# A nanobody against a DUF5615 protein

An arginine sat just behind the target's opening methionine, offering a positive charge and a long, partly hydrocarbon side chain. It belonged to a DUF5615 domain-containing protein from an Omnitrophica bacterium, and the binder facing it was a nanobody.

Target sequence: MRFLIDECVLGKTVKLLRNSGFSVITIQELGKASATNGTVINIANKEKSVIITTDLDFGNLILYPLGSHPGIIVLRPRLDTPEAIDDVHRILLSLLKELKSSEIKESLIIVDRNKYRIKK

Starting nanobody: QVQLQESGGGLVQAGGSLRLSCAASERSLSSYDVGWFRQAPGREREFLAQILSGSGRTYYAESVKDRTTISRDNAKNTVYLEMNNLNADDTGIYFCAAIDPDGTGLRTEDGYWGQGTQVTVSS

Co-folded model of the target and the binder:
């Protein structure tokens, strides 16, 4: 599975995913720093990549309907503490082990410190 | 199913270079994203480089970016890793992995990983 990492996501998250063996592309590596959410969606569709972001605007199902994108995972640590980030990373890795690609693709998944929720 | 075999490891002098091969059997690598990784004793596995299927875009870990090249030869069904200016921190087991951009890649089972090849950098 390929992931497109939005600019707002920490470098620690990128390293975690790559070291776990996932195929990862960042917006910065594509030379698209400061890309709008619409541009991120267009890139994700072109690259067939599931979006990972901390921007809650991607959770707006009116602006980003299910089936219009390859899948979106929104990370919600709510606090900028190492513990909150580590908790969200633990839940992220758990969902990536538990779910099949077909359950992640074209879906919206919200990840907080304790659980993840799938919007279908 | 993809069967991967790494080769080209062994003892290398500090300041020297390595060229590793990741050869596939049974299936073509052309549809897979291919990554190179390494693991030193007592440390976590570290991403080094990847090459995407389709576009052929390459991405590198920042720590090795300036001395590392990943390449793909579809005719030989092989992906290569070249690394220059080696030092002791480069010692470890080097692995390749084939990642299906559309599929269940690395989350399922180890059918998409090679067994690894040891690289030892001497001073």
């Amino acid at each position: 599975m390929r992931f497109l990492i939005d600019e707002c996501v920490l470098g620690k998250t990128v390293k975690l995913l790559r070291n776990s063996g996932f195929s990862v592309i960042t917006i910065q590596e594509l030379g698209k720093a400061s890309a709008t959410n619409g541009t991120v969606i267009n890139i994700a569709n072109k690259e067939k990549s599931v979006i990972i972001t901390t921007d809650l605007d991607f959770g707006n199902l009116i602006l980003y309907p299910l089936g219009s994108h390859p899948g979106i995972i929104v990370l919600r640590p709510r606090l900028d503490t190492p513990e909150a980030i580590d908790d969200v990373h633990r839940i992220l890795l758990s969902l990536l082990k538990e779910l099949k690609s077909s359950e992640i693709k074209e879906s919206l998944i919200i990840v907080d410190r304790n659980k993840y929720r799938i919007k279908k | 199913q993809v069967q991967l075999q790494e080769s080209g490891g062994g003892l290398v002098q500090a300041g020297g270079s390595l060229r590793l091969s990741c050869a596939a059997s049974e299936r073509s690598l052309s549809s897979y994203d291919v990554g190179w990784f390494r693991q030193a004793p007592g440390r976590e596995r570290e991403f080094l480089a990847q090459i995407l299927s389709g576009s052929g875009r390459t991405y590198y870990a920042e720590s090795v970016k300036d001395r590392t090249t990943i390449s793909r030869d579809n005719a030989k069904n092989t992906v290569y890793l070249e690394m220059n200016n080696l030092n002791a921190d480069d010692t470890g087991i080097y692995f390749c992995a084939a990642i299906d951009p559309d599929g269940t890649g690395l989350r399922t089972e180890d059918g998409y990983w090679g067994q690894g090849t040891q690289v030892t950098v001497s001073s």

All structures and binding outcomes here were computed, not measured. Numbering runs sequentially along each chain rather than by an antibody scheme. Each trial was compared with the reference, the best design up to that point.

## The central strands and their surroundings

We began with D33A. The binder's Asp33, in CDR1, formed a salt bridge with the target's Arg2 and both touched and hydrogen-bonded to its Ser23. The mutant was predicted to bind far worse, and it had no reliable pose. Alanine offers neither charge nor side-chain hydrogen bonds, so a central anchor had probably gone.

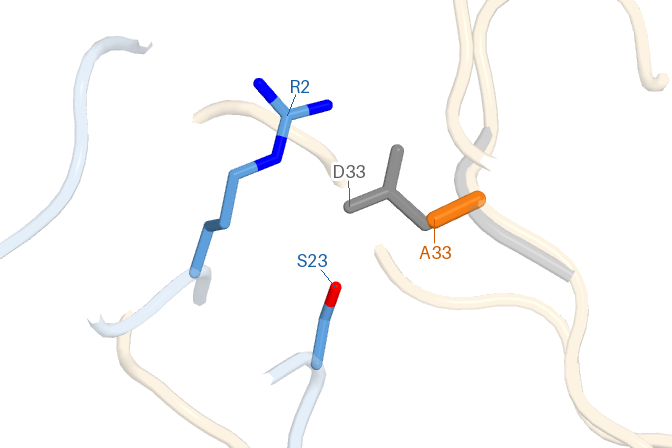
D33A laid onto the earlier pose near target Arg2 and Ser23, with the old side chain gray, the new one orange and target residues blue. Only one of the repeated predictions is pictured each time, with dashes for its possible hydrogen bonds; the description keeps to bonds found in a majority of the models.

Next came P101V in CDR3, where the proline rested against the target's Arg2. The modelled interface improved, and this became the reference. Valine kept the same contact, so the contacts did not explain the gain; releasing proline's backbone constraint may have helped.

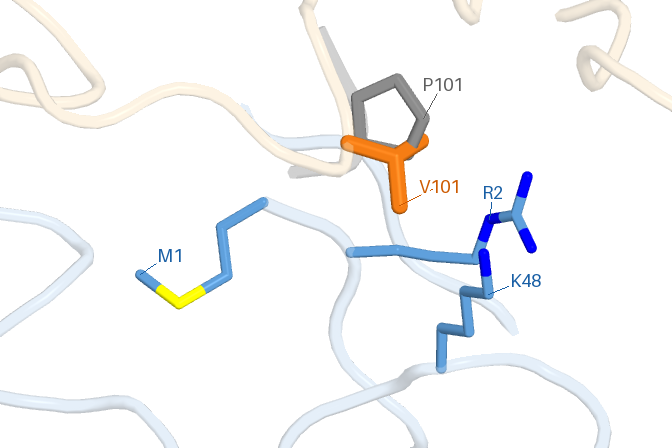
P101V with target Met1, Arg2 and Lys48.

R107H replaced a CDR3 arginine that lay against the target's Phe22. It scored below the reference and was dropped. Histidine instead touched the target's Lys97 and hydrogen-bonded to its backbone. A short ring may have been a poor substitute for a long, flexible, positive side chain.

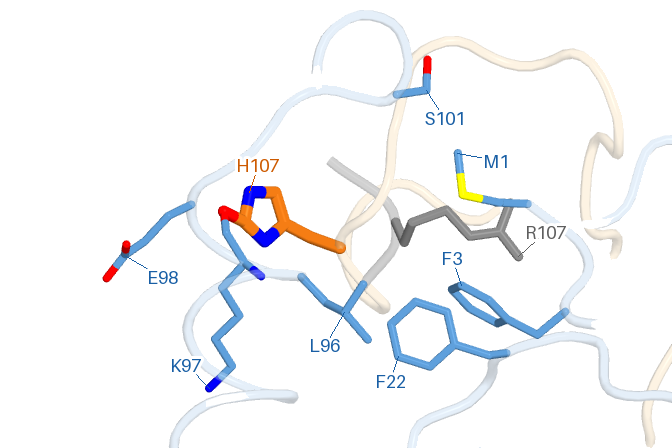
R107H with target residues including Phe22 and Lys97.

Q50A shortened a CDR2 glutamine. It had hydrogen-bonded to the target's Ser23 and Val24 backbone in the starting design, although in the reference it only grazed these residues, Arg18 and Phe22. The mutation was predicted to be strongly deleterious, leaving no dependable pose. Glutamine's reach and polar tip probably mattered more than those light contacts suggested.

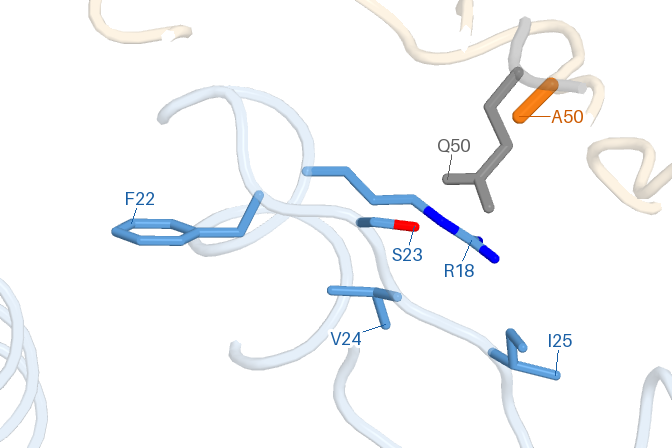
Q50A with target Arg18, Phe22, Ser23, Val24 and Ile25.

L52Q, also in CDR2, changed a leucine nestled against the target's Arg2 and Ile25. The modelled interface deteriorated sharply, and the binder could not be placed with confidence. Isoleucine and the stem of arginine make a greasy surface, which likely suited leucine better than a polar amide.

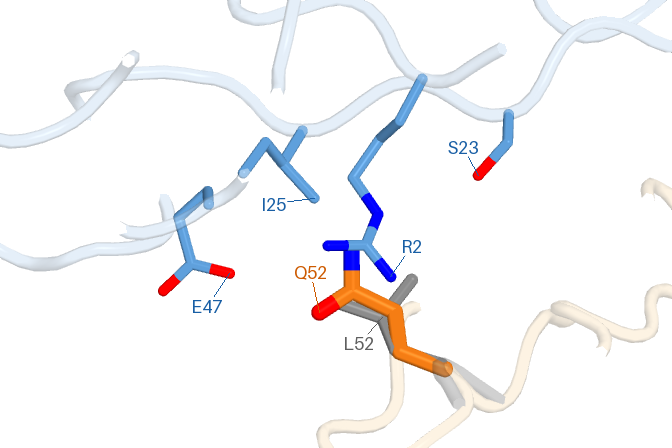
L52Q laid onto the earlier pose near target Arg2, Ser23, Ile25 and Glu47.

## CDR3 and the target's loops

L106G removed a binder side chain that only brushed the target's Leu99. The variant was predicted to bind better and became the reference. The backbone of the new glycine hydrogen-bonded to the target's Ser101, while the binder's Arg107 left target Phe22 and bonded to the backbone of target Lys97. Leucine may have hindered this arrangement of the loop.

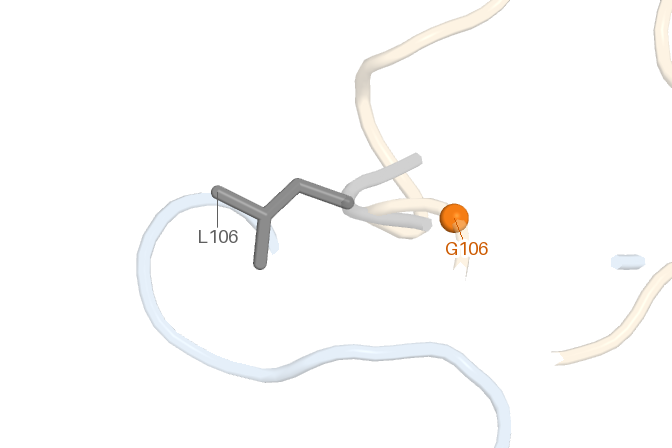
L106G, with the old binder laid onto the new pose.

G103F added a ring where the binder's glycine lay lightly against the target's Ser101 and Lys105. It scored below the reference and was discarded. Phenylalanine contacted both of these, along with the target's Met1, Val50 and Pro70. Those added contacts may have come at the cost of a loop shape that glycine allowed.

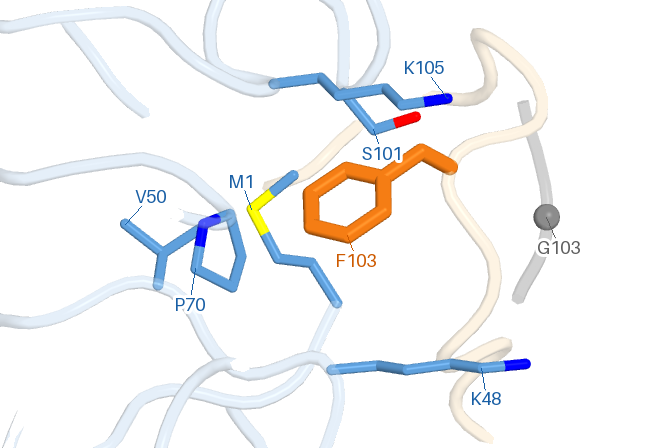
G103F, with the old binder laid onto the new pose, near target Met1, Val50, Pro70, Ser101 and Lys105.

D110Y changed a CDR3 aspartate that had no lasting contact with the target. The mutation was predicted to be beneficial and was carried forward. Tyrosine lay across the target's Gly21, Phe22 and Ser23, with a backbone-to-backbone hydrogen bond to Gly21. The binder's Arg107 gained a similar bond to target Met1, while its Arg45, Ile99 and Val101 lost contacts with target Asn19, Ser23 and Lys105, respectively. Covering this uncharged patch with an aromatic ring plausibly outweighed those losses.

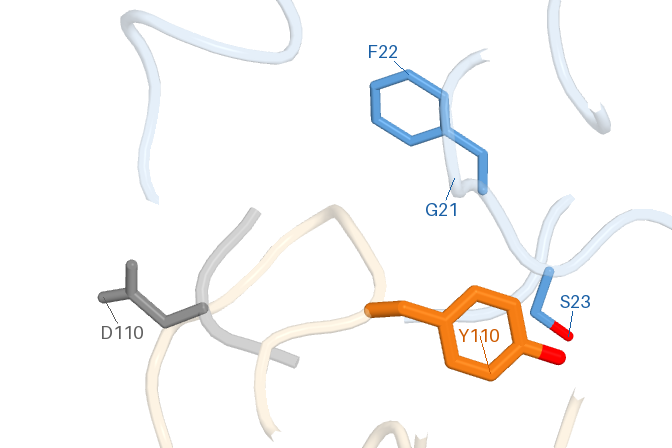
D110Y, with the old binder laid onto the new pose, near target Gly21, Phe22 and Ser23.

## Across the CDR loops

S28P/Y59I/E109G altered every CDR at once. The binder's Ser28 had no regular partner, its Tyr59 rested on the target's Ile25 and Glu29, and its Glu109 touched target Phe22. The combination scored above the reference and replaced it.

Pro28 stayed clear of the target, Ile59 kept tyrosine's partners, and Gly109 only skimmed target Gly21 and Phe22. The binder's Phe47 stopped resting against target Asn19, and its Arg107 lost the bond to Met1. These contacts gave no clear explanation, and no single mutation could take the credit.

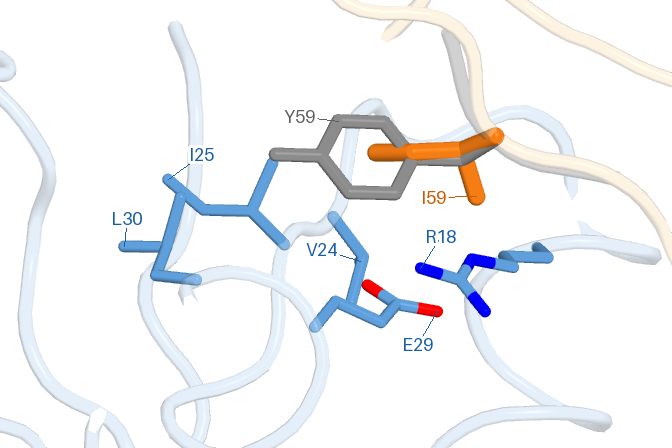
Y59I with target Arg18, Val24, Ile25, Glu29 and Leu30.

In D33Y/D102E/G103P, all the replaced residues had polar contacts. Asp33 held the target's Arg2 and Ser23, Asp102 made a salt bridge to its Lys48 and a backbone hydrogen bond to its Lys105, and Gly103 bonded through the backbone to its Ser101. This variant was predicted to bind far worse.

Tyr33 merely leaned on Arg2, Glu102 disengaged, and Pro103 just grazed Lys105. In CDR2, Leu52, Ser53 and Arg57 lost contacts with target Ile25, Arg2 and Leu30, respectively. Arg57 also came near the like charge of Arg2, while binder Ile99 regained target Ser23. Losing Asp33 was a plausible cause, given D33A, but the mutations' effects could not be separated.

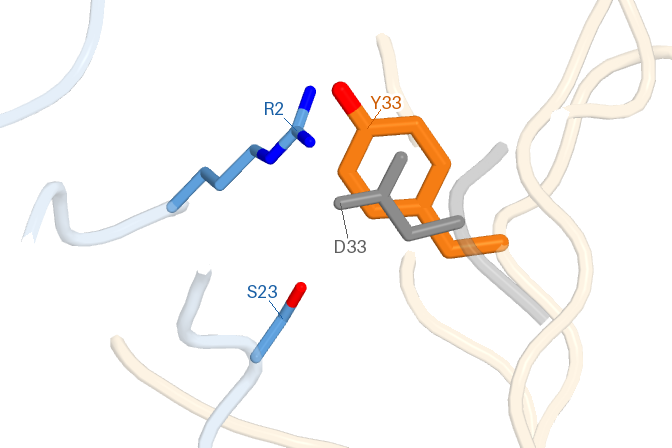
D33Y with target Arg2 and Ser23.

## The rim of the interface

G106M put a side chain back where the binder's glycine shared a backbone-to-backbone hydrogen bond with the target's Ser101. It was predicted to be neutral, so glycine stayed. Methionine preserved that bond and touched target Lys100 and Ser102. Binder Gly105 gained a backbone bond to Ser101, but Asp100, Asp102 and Gly103 lost theirs to the target. Bulk alone therefore seemed not to have been leucine's problem; an unbranched chain may have fitted more easily.

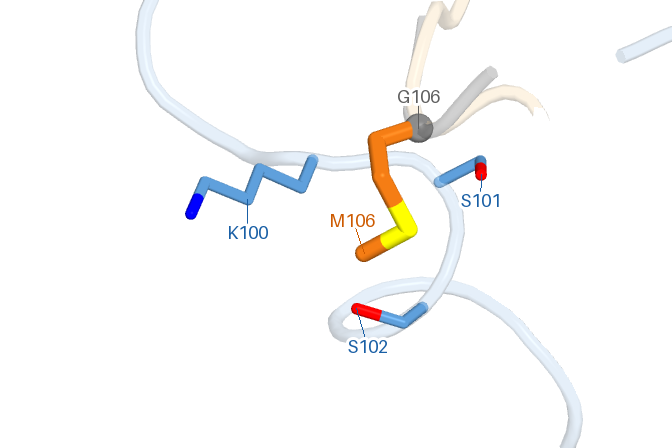
G106M with target Lys100, Ser101 and Ser102.

D102K reversed the charge of the binder aspartate that engaged the target's Lys48 and Lys105. It scored about level with the reference and was not kept. Lysine found no stable partner. Meanwhile, binder Arg57 gained a hydrogen bond to the backbone of target Glu29, and Gln50 lost its bond to target Ser23. The salt bridge apparently contributed little overall, perhaps because water competed for it.

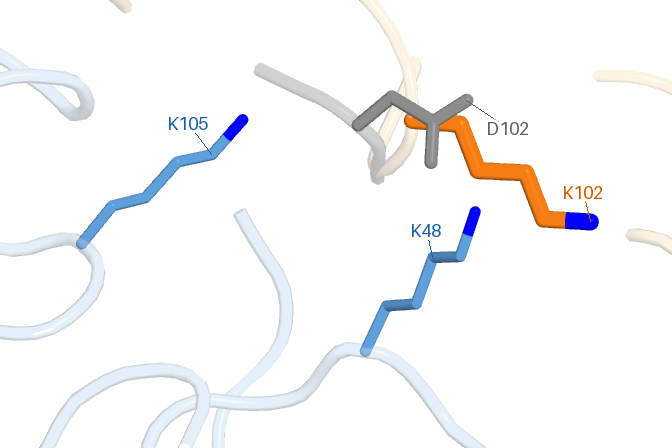
D102K with target Lys48 and Lys105.

R107K changed a binder arginine that by now only skirted the target's Met1 and Ser101. The modelled interface was essentially unchanged, and arginine remained. Lysine made the same faint contacts. Unlike histidine, tried in an earlier reference, it retained length and positive charge, which may have been enough.

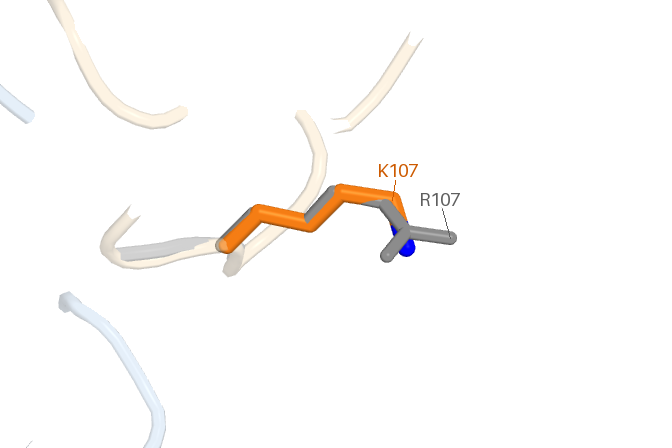
R107K in the binder's CDR3.

R57L replaced the CDR2 arginine lying against the target's Leu30. The variant was predicted to bind about as well, and the reference stood. Leucine scarcely reached Leu30, and binder Asp100 lost its backbone bond to target Met1. Arginine's contact here was probably a minor one.

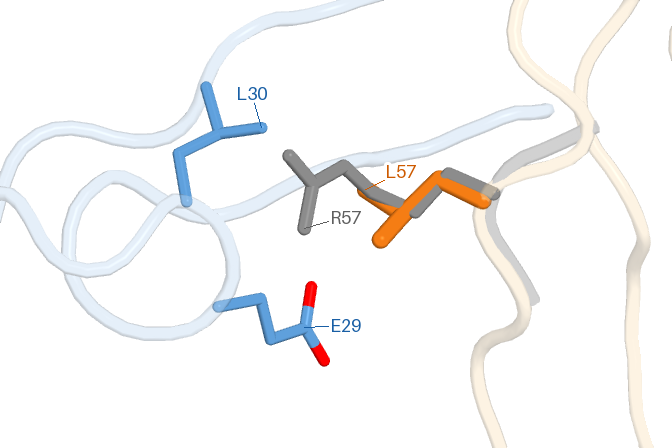
R57L with target Glu29 and Leu30.

I99M changed a CDR3 isoleucine in slight contact with the target's Met1 and Ser23. It was predicted to be neutral and was not adopted. Methionine settled against target Met1 and Arg2, but binder Asp100 again lost its bond to Met1. The gain and loss may have cancelled.

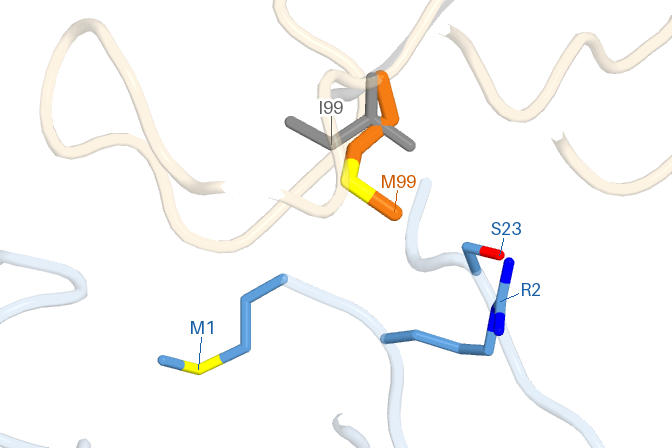
I99M with target Met1, Arg2 and Ser23.

D102E, on its own, lengthened the binder's acidic side chain at the target's Lys48 and Lys105. It scored much the same as the reference, and aspartate stayed. Glutamate kept the salt bridge and backbone bond while also resting against Lys48. This position seemed tolerant, and D102E alone was unlikely to explain the earlier triple mutant's decline.

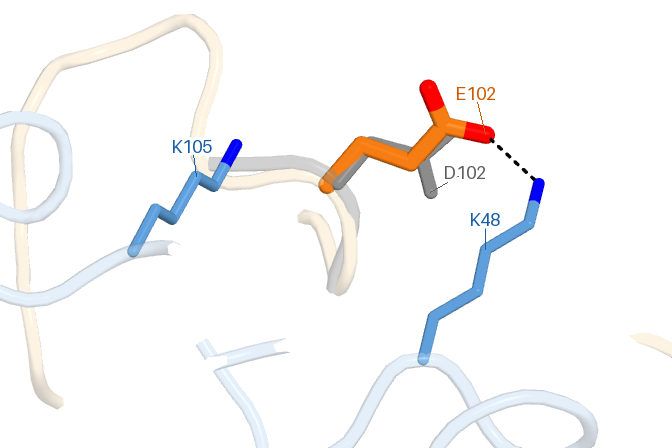
D102E with target Lys48 and Lys105.

## The whole interface

The best design carried S28P/Y59I/P101V/L106G/E109G/D110Y. It had a confidently modelled interface and was predicted to bind far better than the starting nanobody.

Final nanobody: QVQLQESGGGLVQAGGSLRLSCAASERPLSSYDVGWFRQAPGREREFLAQILSGSGRTIYAESVKDRTTISRDNAKNTVYLEMNNLNADDTGIYFCAAIDVDGTGGRTGYGYWGQGTQVTVSS

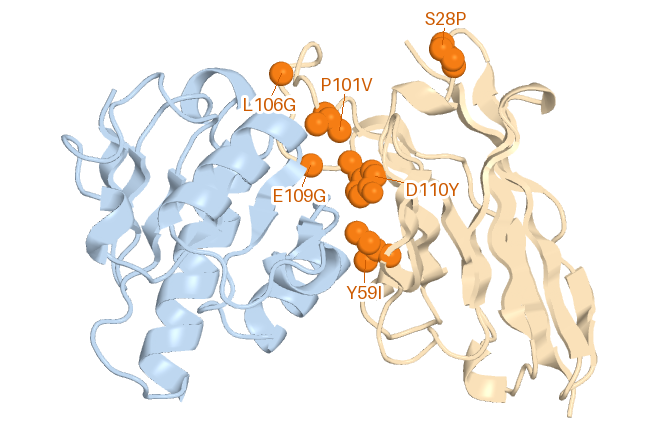
The final complex, with the target pale blue, the binder pale orange and side chains that differ from the start as orange spheres.

The predictions favored a core built around the target's Arg2, Ser23 and Ile25. On the binder, that meant an acidic Asp33 for Arg2 and Ser23, a polar Gln50 reaching Ser23 and the Val24 backbone, and a hydrophobic Leu52 against Arg2 and Ile25. Valine was preferred to proline at 101, and an aromatic Tyr110 suited the target's Gly21 to Ser23 stretch. The binder's Phe37 and Phe47 covered target Gly21 and Arg18 from the framework, though neither was varied.

In CDR3, the predictions favored backbone hydrogen bonding to the target's Ser101, with glycine at binder position 103 and glycine or methionine at 106. Positions 57, 99 and 102 tolerated the replacements tried singly, and 107 accepted arginine or lysine. The changes to avoid, by these predictions, were stripping the side chains of Asp33 or Gln50, putting a polar amide at 52, and introducing phenylalanine at 103 or histidine at 107.